Mutating an antibody Fv against a Lactococcus PemK/MazF toxin

The surface covered by this antibody Fv was mostly a helix near the target's C-terminus, where hydrophobic side chains lay among charged and polar ones, together with a neighbouring strand and loops. The target was a Lactococcus toxin of the PemK/MazF family, part of a type II toxin-antitoxin system.

Target sequence: MEEFDIIVAKVPFENSEDYKWRPVFILSVNSRAVKFLRITTKFATKSEYMQSKYFEIIDYIEAGLNRQSWIDTFRAYPLDDENFKIHVLGKLTERDFERFITFLSDTDFLLK

Starting Fv: VH: EVTLKESGPALVKPTQTLTLTCTFSGFTSSLFLRKVGWIRQPPGKALEWLANILIFNYKVYNPSLKNRLTISKDTSKNQVVLTMTNMDPVDTATYYCARGRRGPFPVWGQGTMVTVSS VL: DIQMTQSPSSLSASVGDRVTITCLASEDIRGYLAWYQQKPGKAPKLLIYAASKLQSGVPSRFSGSGSGTDYTLTISSLQPEDFATYYCQQYLQYPYTFGGGTKVEIK

Predicted starting complex, target first:
């Protein structure tokens, strides 16, 4: 598993004890932490503000996803190593990766 | 409001290296340097994108310029620097720096004319 | 690389006219298109982004439309300050590319 991988991981669902397998985007991997962004298929029903935080994955099939999908840049989440179960789906294509870095540059997204 | 201003030589000889500096002023923090691009326009001709410097110091260059370009930033001076090697008369143009936000480039410098001739 | 073809290269119009400028991309750019206005001796000014979204401070007589490869800038009622050259730009992917420009002149 590397930075900027798209993986399937078991993550919490809607502030409950329930967990669901869903695609996530690996934002950073360091010796002590993995951070990820959620991937969603729900865009059109979101507010304009929330839509402004959603990055469209244009080449989603090449990235290993089966449906039109967006990276939700609103919040980064820590991935717990003890509950960490993954299947690597793929990576963004080169053009989508460069679009992603450009998108992050255009928003108030903060990593540091 | 953030403003941009290009600085550098008005005249460059063929084969010399051009160095242009884009200086940001106003209510500026290092976050405003997240997406800065350089665009040029030969007299009477269309705009040509040259390079962007992005978040994480990620750099993207126009491939038609074959490694002639180097872009860098100095956040302590609120500056972005473009270097272009092996200048030729066809590189005569007005050079603009621009800041990206919510799309391509909503904020541009005034431009600086660079003439390449012997 | 995505080539942008603008038409017409120039046009003449009167104050009050409806003006339409077109931009064709060599491949689907999925609405990642901007329009700029440039007056002589000045930097370009962003008018429209995301094909149809009006930049803050731009008059509502400017509008953008289109999808796929075909995009249009419309000025609903031309004003004296609108005589300028207009450029489209795709920002779907690098390298960013501009159209050749459309000069709007006084008839």
């Amino acid at each position: 598993m590397e930075e900027f991988d798209i993986i399937v991981a078991k993550v919490p669902f809607e502030n409950s004890e329930d967990y669901k397998w869903r695609p996530v985007f690996i934002l950073s991997v360091n010796s002590r932490a993995v951070k990820f962004l959620r991937i969603t298929t729900k865009f059109a029903t979101k507010s304009e503000y929330m839509q402004s935080k959603y990055f469209e994955i244009i080449d989603y099939i090449e990235a290993g996803l089966n449906r039109q999908s967006w990276i939700d840049t609103f919040r980064a989440y820590p991935l717990d190593d003890e509950n960490f179960k993954i299947h690597v789906l793929g990576k963004l294509t080169e053009r989508d990766f460069e679009r992603f870095i450009t998108f992050l540059s255009d928003t108030d997204f903060l990593l540091k | 409001e953030v403003t941009l201003k290009e600085s550098g030589p008005a005249l460059v000889k063929p084969t010399q290296t051009l160095t242009l500096t884009c200086t940001f002023s106003g209510f500026t923090s290092s976050l405003f340097l997240r997406k800065v691009g350089w665009i040029r326009q030969p007299p009477g001709k269309a705009l040509e994108w040259l390079a962007n410097i992005l978040i994480f110091n990620y750099k993207v260059y126009n491939p038609s310029l074959k490694n002639r370009l180097t872009i860098s930033k100095d956040t302590s001076k609120n500056q972005v620097v473009l270097t272009m090697t092996n200048m030729d008369p066809v590189d005569t143009a007005t050079y603009y720096c621009a800041r990206g936000r919510r799309g391509p480039f909503p904020v541009w410098g005034q431009g600086t004319m660079v003439t390449v001739s012997s | 690389d995505i080539q942008m073809t603008q038409s017409p290269s120039s046009l003449s119009a009167s104050v009050g006219d409806r003006v339409t400028i077109t931009c064709l991309a060599s491949e689907d750019i999925r609405g990642y298109l901007a329009w700029y206005q440039q007056k002589p001796g000045k930097a370009p000014k962003l008018l429209i982004y995301a094909a149809s979204k009006l930049q803050s401070g731009v008059p509502s007589r400017f509008s953008g439309s289109g999808s796929g490869t075909d995009y249009t800038l419309t000025i609903s009622s031309l004003q004296p300050e609108d005589f300028a050259t207009y450029y489209c730009q795709q920002y779907l992917q690098y390298p960013y590319t501009f159209g050749g420009g459309t000069k709007v002149e006084i008839k």

Every structure and binding effect described here was inferred by computation, not observed. Binder residues carry the prefix H: (heavy chain) or L: (light chain) and are numbered sequentially along each chain; target residues have no prefix.

In the starting model, H:Leu54, H:Ile55, H:Phe56 and H:Tyr58 of CDR-H2 covered a hydrophobic patch formed by Phe97, Ile101, Leu104 and Leu111. CDR-H1 met Ser105, Asp106 and the backbone beyond them, while the light chain reached Glu56, Ile58, Arg95, Glu98, Arg99 and Thr102. Each candidate was built on and compared with the template, meaning the best design so far.

Candidate 1, H:glycine 103 to glutamine with L:leucine 92 to glutamine, was predicted to be an equivalent binder, so the template stayed. In CDR-H3, H:Gly103 had grazed Asp106, and its replacement found no steady partner. In CDR-L3, L:Gln92 kept the leucine's faint contact with Ile58 and Arg99, but not Arg95. Elsewhere, L:Tyr32 lost its hydrogen bond to Arg99 while H:Arg34 gained one to the Leu104 backbone, perhaps an even trade.

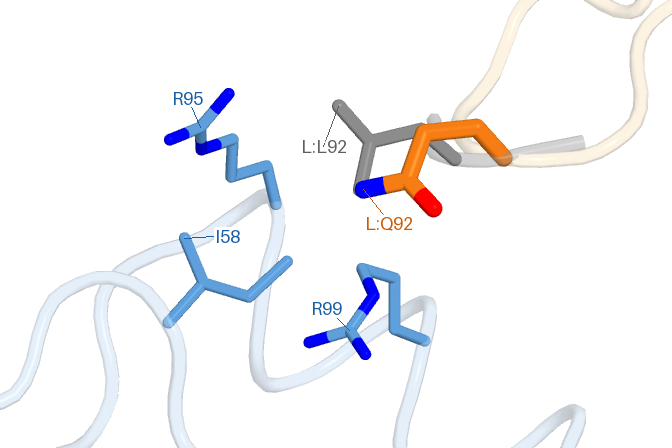
L:leucine 92 to glutamine near Ile58, Arg95 and Arg99, with the old side chain gray, the new one orange and target residues blue. Each close-up shows one of several predicted models, with close polar atoms joined by dashes; some don't hold up in repeat predictions, and the text doesn't count them.

Candidate 2, H:isoleucine 55 to histidine with L:tyrosine 94 to asparagine, was expected to grip the target about as firmly as the template, and was not kept. The histidine still packed on Leu104 but gave up the isoleucine's packing and backbone hydrogen bond with Ser105. In CDR-L3, the tyrosine had rested on Glu98 and hydrogen-bonded to Thr102, whereas asparagine only brushed Glu98. H:Arg101 replaced H:Lys35 as the salt-bridge partner of Asp106, and H:Val60 settled against Glu98, which may have offset the losses.

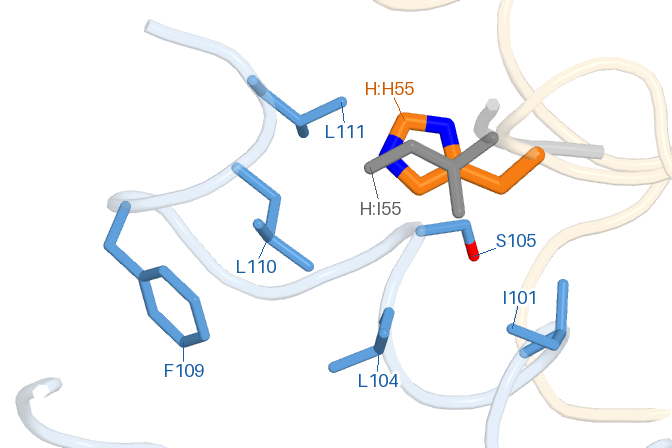
H:isoleucine 55 to histidine, beside Ile101, Leu104 and Ser105.

Candidate 3, H:leucine 54 to tyrosine with L:leucine 92 to phenylalanine, bound far more weakly than the template in the model. H:Leu54 had packed against Ile101, while L:Leu92 had made only glancing contacts. The aromatic rings may have crowded the interface, but no reliable bound structure emerged to show it.

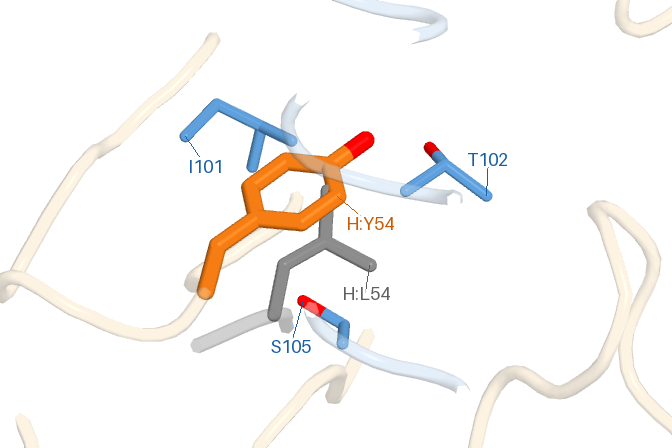
H:leucine 54 to tyrosine, beside Ile101, Thr102 and Ser105.

In candidate 4, H:leucine 54 to isoleucine and L:tyrosine 32 to threonine made a much poorer predicted binder. Isoleucine kept a hydrophobic group opposite Ile101 but moved its branch point, and threonine was probably too short to preserve the hydrogen bond from CDR-L1 to Arg99. The complex was too uncertain to separate these possibilities.

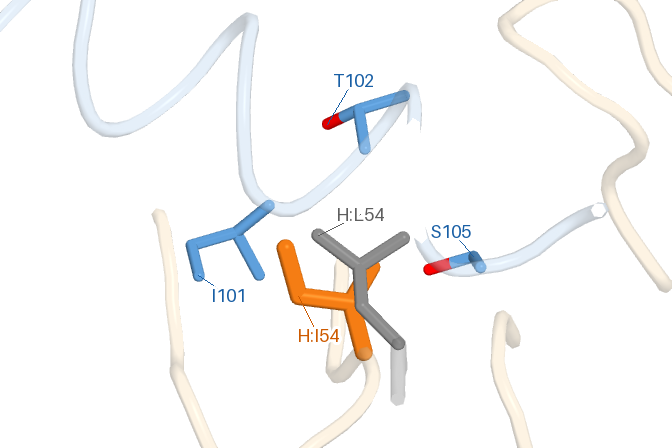
H:leucine 54 to isoleucine, with Ile101, Thr102 and Ser105.

Candidate 5, H:leucine 54 to alanine with H:isoleucine 55 to valine, was computed to grip far less firmly than the template. Both mutations trimmed side chains that had covered the helix at Ile101, Leu104 and Ser105. Less hydrophobic burial was a plausible cause, although the Fv could not be placed with confidence.

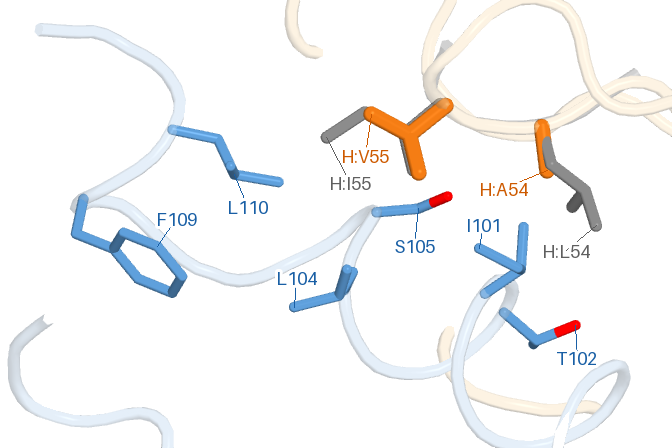
H:isoleucine 55 to valine and H:leucine 54 to alanine, near Ile101, Leu104 and Ser105.

Candidate 6, H:arginine 102 to serine with L:tyrosine 94 to tryptophan, was predicted to bind more weakly. The serine removed a CDR-H3 positive charge that had lightly touched Asp106, and the bulkier tryptophan lacked the tyrosine's hydroxyl near Thr102. Either could have mattered, and the new contacts remained unresolved.

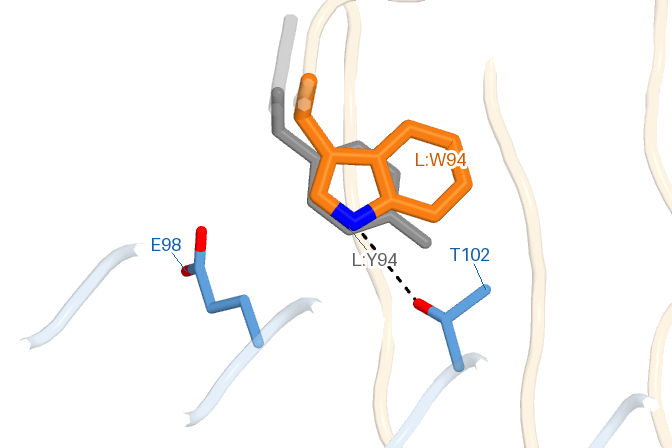
L:tyrosine 94 to tryptophan, beside Glu98 and Thr102.

In candidate 7, H:leucine 54 to glycine and L:tyrosine 32 to arginine made the modelled Fv a far poorer binder. Glycine left no side chain to cover Ile101, and arginine put a positive charge where tyrosine had bonded to the likewise positive Arg99. Without a dependable structure, lost packing and repulsion were only inferences.

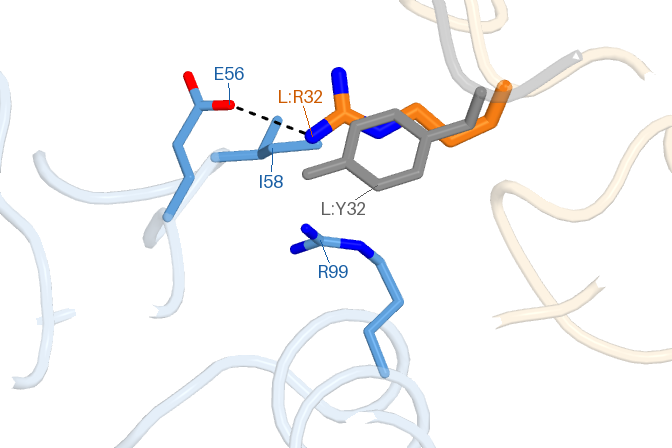
L:tyrosine 32 to arginine, near Glu56, Ile58 and Arg99.

Candidate 8, H:leucine 54 to histidine with L:glutamine 93 to valine, had a much looser predicted grip than the template. A polar ring replaced the leucine on Ile101, and valine's side chain could not reproduce the glutamine's hydrogen bond to Arg95. The model settled on no convincing arrangement, so neither mutation could be singled out.

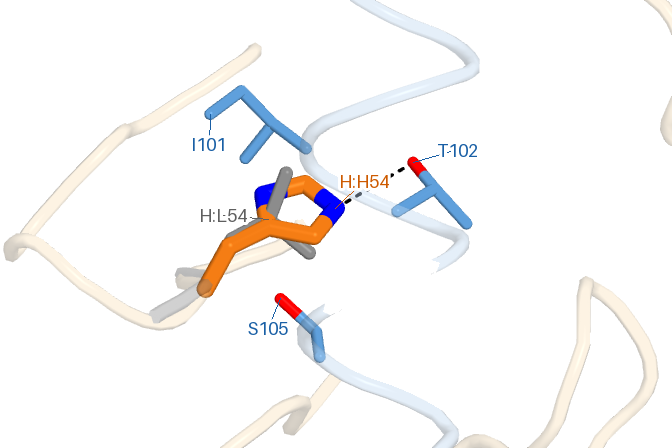
H:leucine 54 to histidine, beside Ile101, Thr102 and Ser105.

Candidate 9, H:valine 60 to histidine with L:arginine 30 to isoleucine, was computed to bind far more weakly. H:Val60 in CDR-H2 had only skimmed Glu98, but L:Arg30 in CDR-L1 had formed a salt bridge with Glu56 and packed on Ile58. Losing that charge pair seemed the likelier cause, though the new binding geometry was uncertain.

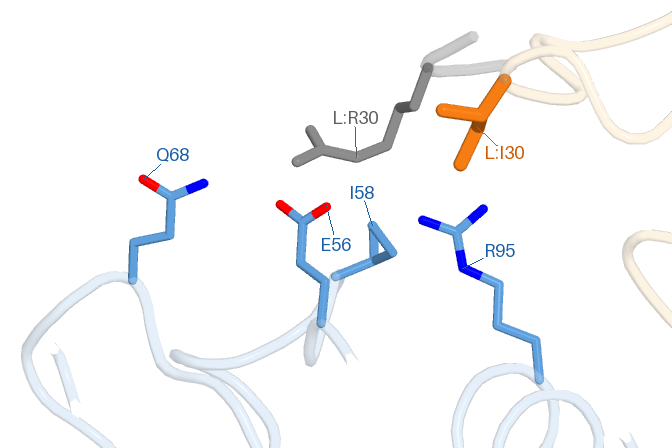
L:arginine 30 to isoleucine, among Glu56, Ile58, Gln68 and Arg95.

In candidate 10, L:tyrosine 94 to arginine and L:tyrosine 96 to serine made a poorer predicted binder than the template. The arginine formed salt bridges with Glu94 and Glu98 but dropped the hydrogen bond to Thr102, and the serine lost L:Tyr96's light touch on that threonine. H:Tyr58 also lost its hydrogen bond to Glu98, and H:Phe56 its packing on Leu111. Surface salt bridges compete with water, and these may have repaid too little.

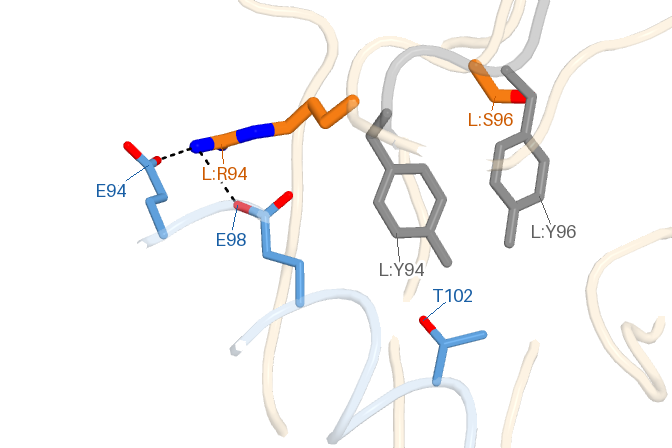
L:tyrosine 94 to arginine and L:tyrosine 96 to serine, near Glu94, Glu98 and Thr102.

Candidate 11, H:leucine 54 to histidine with L:tyrosine 94 to phenylalanine, was expected to grip less firmly. The histidine kept the packing on Ile101 and added a hydrogen bond to Thr102, while the phenylalanine stayed on Glu98 without the tyrosine's bond to Thr102. H:Phe56 again left Leu111. The same histidine had accompanied a larger drop in candidate 8, suggesting that the partner mutation mattered.

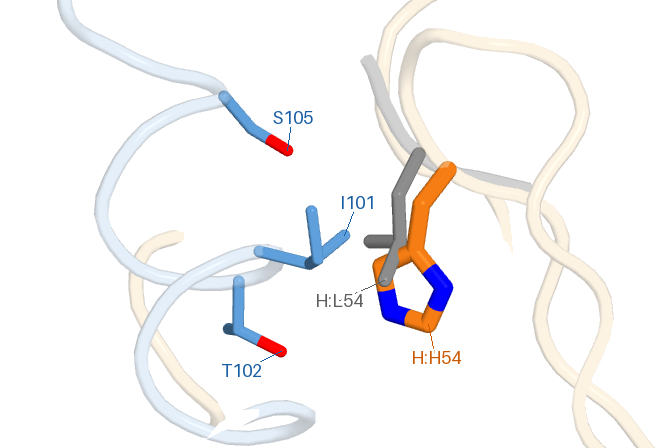
H:leucine 54 to histidine, shown with Ile101, Thr102 and Ser105.

Candidate 12, L:glycine 31 to lysine with L:glutamine 93 to glutamate, bound much like the template in the model and was not adopted. L:Lys31 had no lasting target contact, like the glycine before it. The glutamate stayed against Arg95 and turned a hydrogen bond into a salt bridge, suggesting that either kind of polar partner could serve.

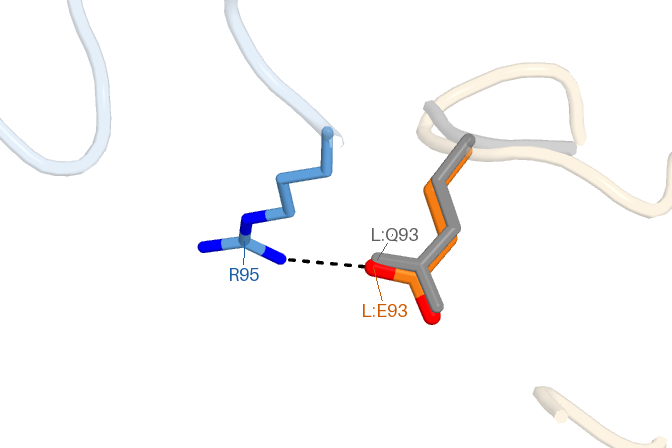
L:glutamine 93 to glutamate, beside Arg95.

In candidate 13, H:lysine 35 to glutamate and H:leucine 54 to serine made a roughly equivalent predicted binder, leaving the template unchanged. The glutamate exchanged the lysine's salt bridge with Asp106 for a hydrogen bond to Thr102, and the serine merely grazed Ile101 and Ser105. CDR-H3 may have compensated, since H:Arg101 paired with Asp106 and H:Arg102 bonded to the Ser52 backbone. H:Leu54 was thus replaceable in at least this setting.

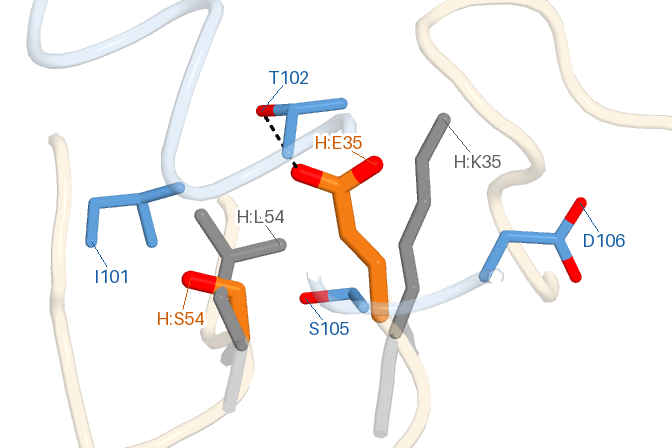
H:lysine 35 to glutamate and H:leucine 54 to serine, near Ile101, Thr102, Ser105 and Asp106.

Candidate 14, H:phenylalanine 56 to threonine with L:tyrosine 96 to methionine, was predicted to grip far less firmly. The phenylalanine had spanned Ile101, Leu104 and Leu111, whereas the tyrosine had scarcely reached Thr102. A small polar threonine probably could not cover that hydrophobic patch, though no trustworthy complex was available to confirm this.

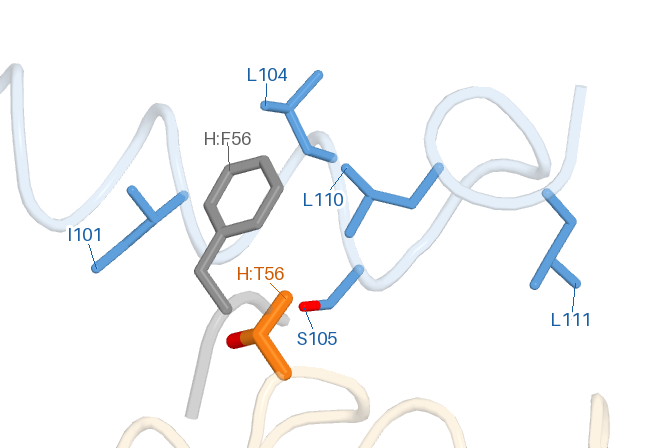
H:phenylalanine 56 to threonine, beside Ile101, Leu104 and Leu111.

Candidate 15, H:phenylalanine 32 to alanine with H:arginine 101 to asparagine, was computed to bind more strongly and became the template. In CDR-H1, neither H:Phe32 nor its replacement touched the target steadily. The asparagine gave up the arginine's faint contact with Asp106, and H:Arg34 lost a hydrogen bond to the Phe109 backbone. The contacts did not explain the gain.

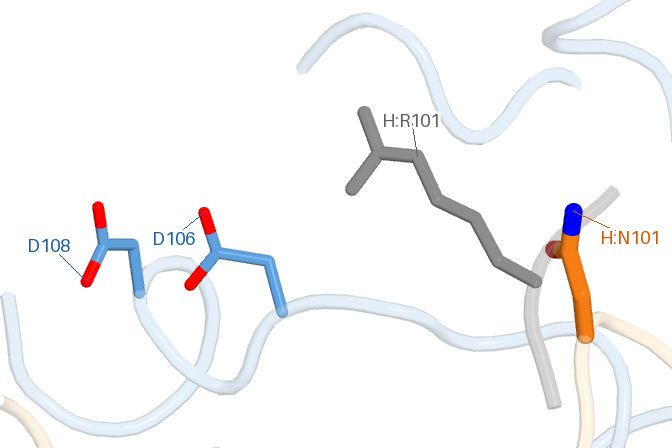
H:arginine 101 to asparagine, near Asp106 and Asp108.

In candidate 16, H:lysine 35 to asparagine and H:isoleucine 55 to glutamate made a far better predicted binder than the new template, and both were kept. In that template, the lysine had rested on Ser105 and the isoleucine on Leu104. Now H:Asn35 packed against Asp106 and hydrogen-bonded to it, while H:Glu55 lay on Ser105 and bonded to it through its own backbone. H:Arg102 also gained a hydrogen bond to Thr107. A closer polar fit around the end of the helix plausibly explained the gain, which belonged to the mutations jointly.

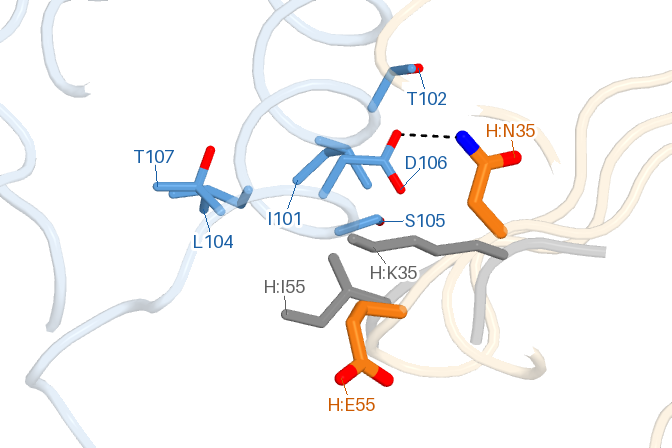
H:isoleucine 55 to glutamate and H:lysine 35 to asparagine, near Leu104, Ser105, Asp106 and Thr107.

Candidate 16 was the best design overall, with a confidently modelled interface and far stronger predicted binding than the start. It carried H:Ala32, H:Asn35, H:Glu55 and H:Asn101, with the light chain unchanged.

Final Fv: VH: EVTLKESGPALVKPTQTLTLTCTFSGFTSSLALRNVGWIRQPPGKALEWLANILEFNYKVYNPSLKNRLTISKDTSKNQVVLTMTNMDPVDTATYYCARGNRGPFPVWGQGTMVTVSS VL: DIQMTQSPSSLSASVGDRVTITCLASEDIRGYLAWYQQKPGKAPKLLIYAASKLQSGVPSRFSGSGSGTDYTLTISSLQPEDFATYYCQQYLQYPYTFGGGTKVEIK

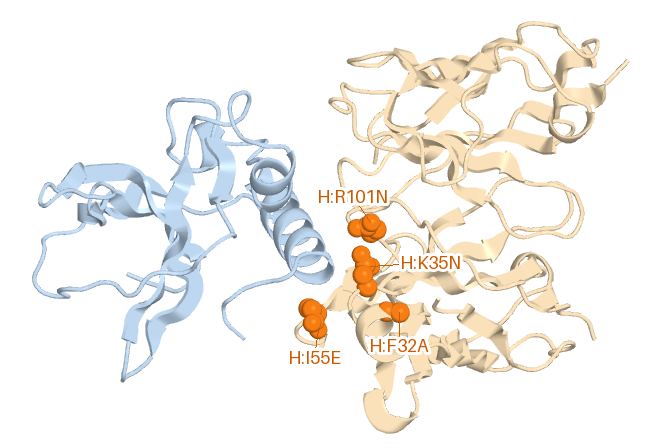
The whole final complex, with the target pale blue, the binder pale orange and side chains that differ from the start as orange spheres.

For this target, the predictions favored hydrophobic cover over Phe97, Ile101 and Leu104, supplied by H:Leu54 and the aromatic H:Phe56 and H:Tyr58. At the end of the helix they favored polar residues: H:Arg34 and H:Glu55 against Ser105, a short amide at H:Asn35 for Asp106, and the long H:Arg102 reaching Ser52, Phe103, Asp106 and Thr107. On the light chain, the favored design kept a positive L:Arg30 opposite Glu56 and hydrogen-bonding side chains at L:Tyr32 for Glu56 and Arg99, L:Gln93 for Arg95, and L:Tyr94 for Thr102.

The predictions disfavored candidates that shrank H:Phe56, removed the charge of L:Arg30, replaced L:Tyr32, or put another large residue in place of L:Tyr94. They also disfavored every replacement of H:Leu54 except serine alongside H:Glu35, and new salt bridges were no guarantee of improvement. Because mutations always came in pairs, these preferences applied most securely to the combinations tried.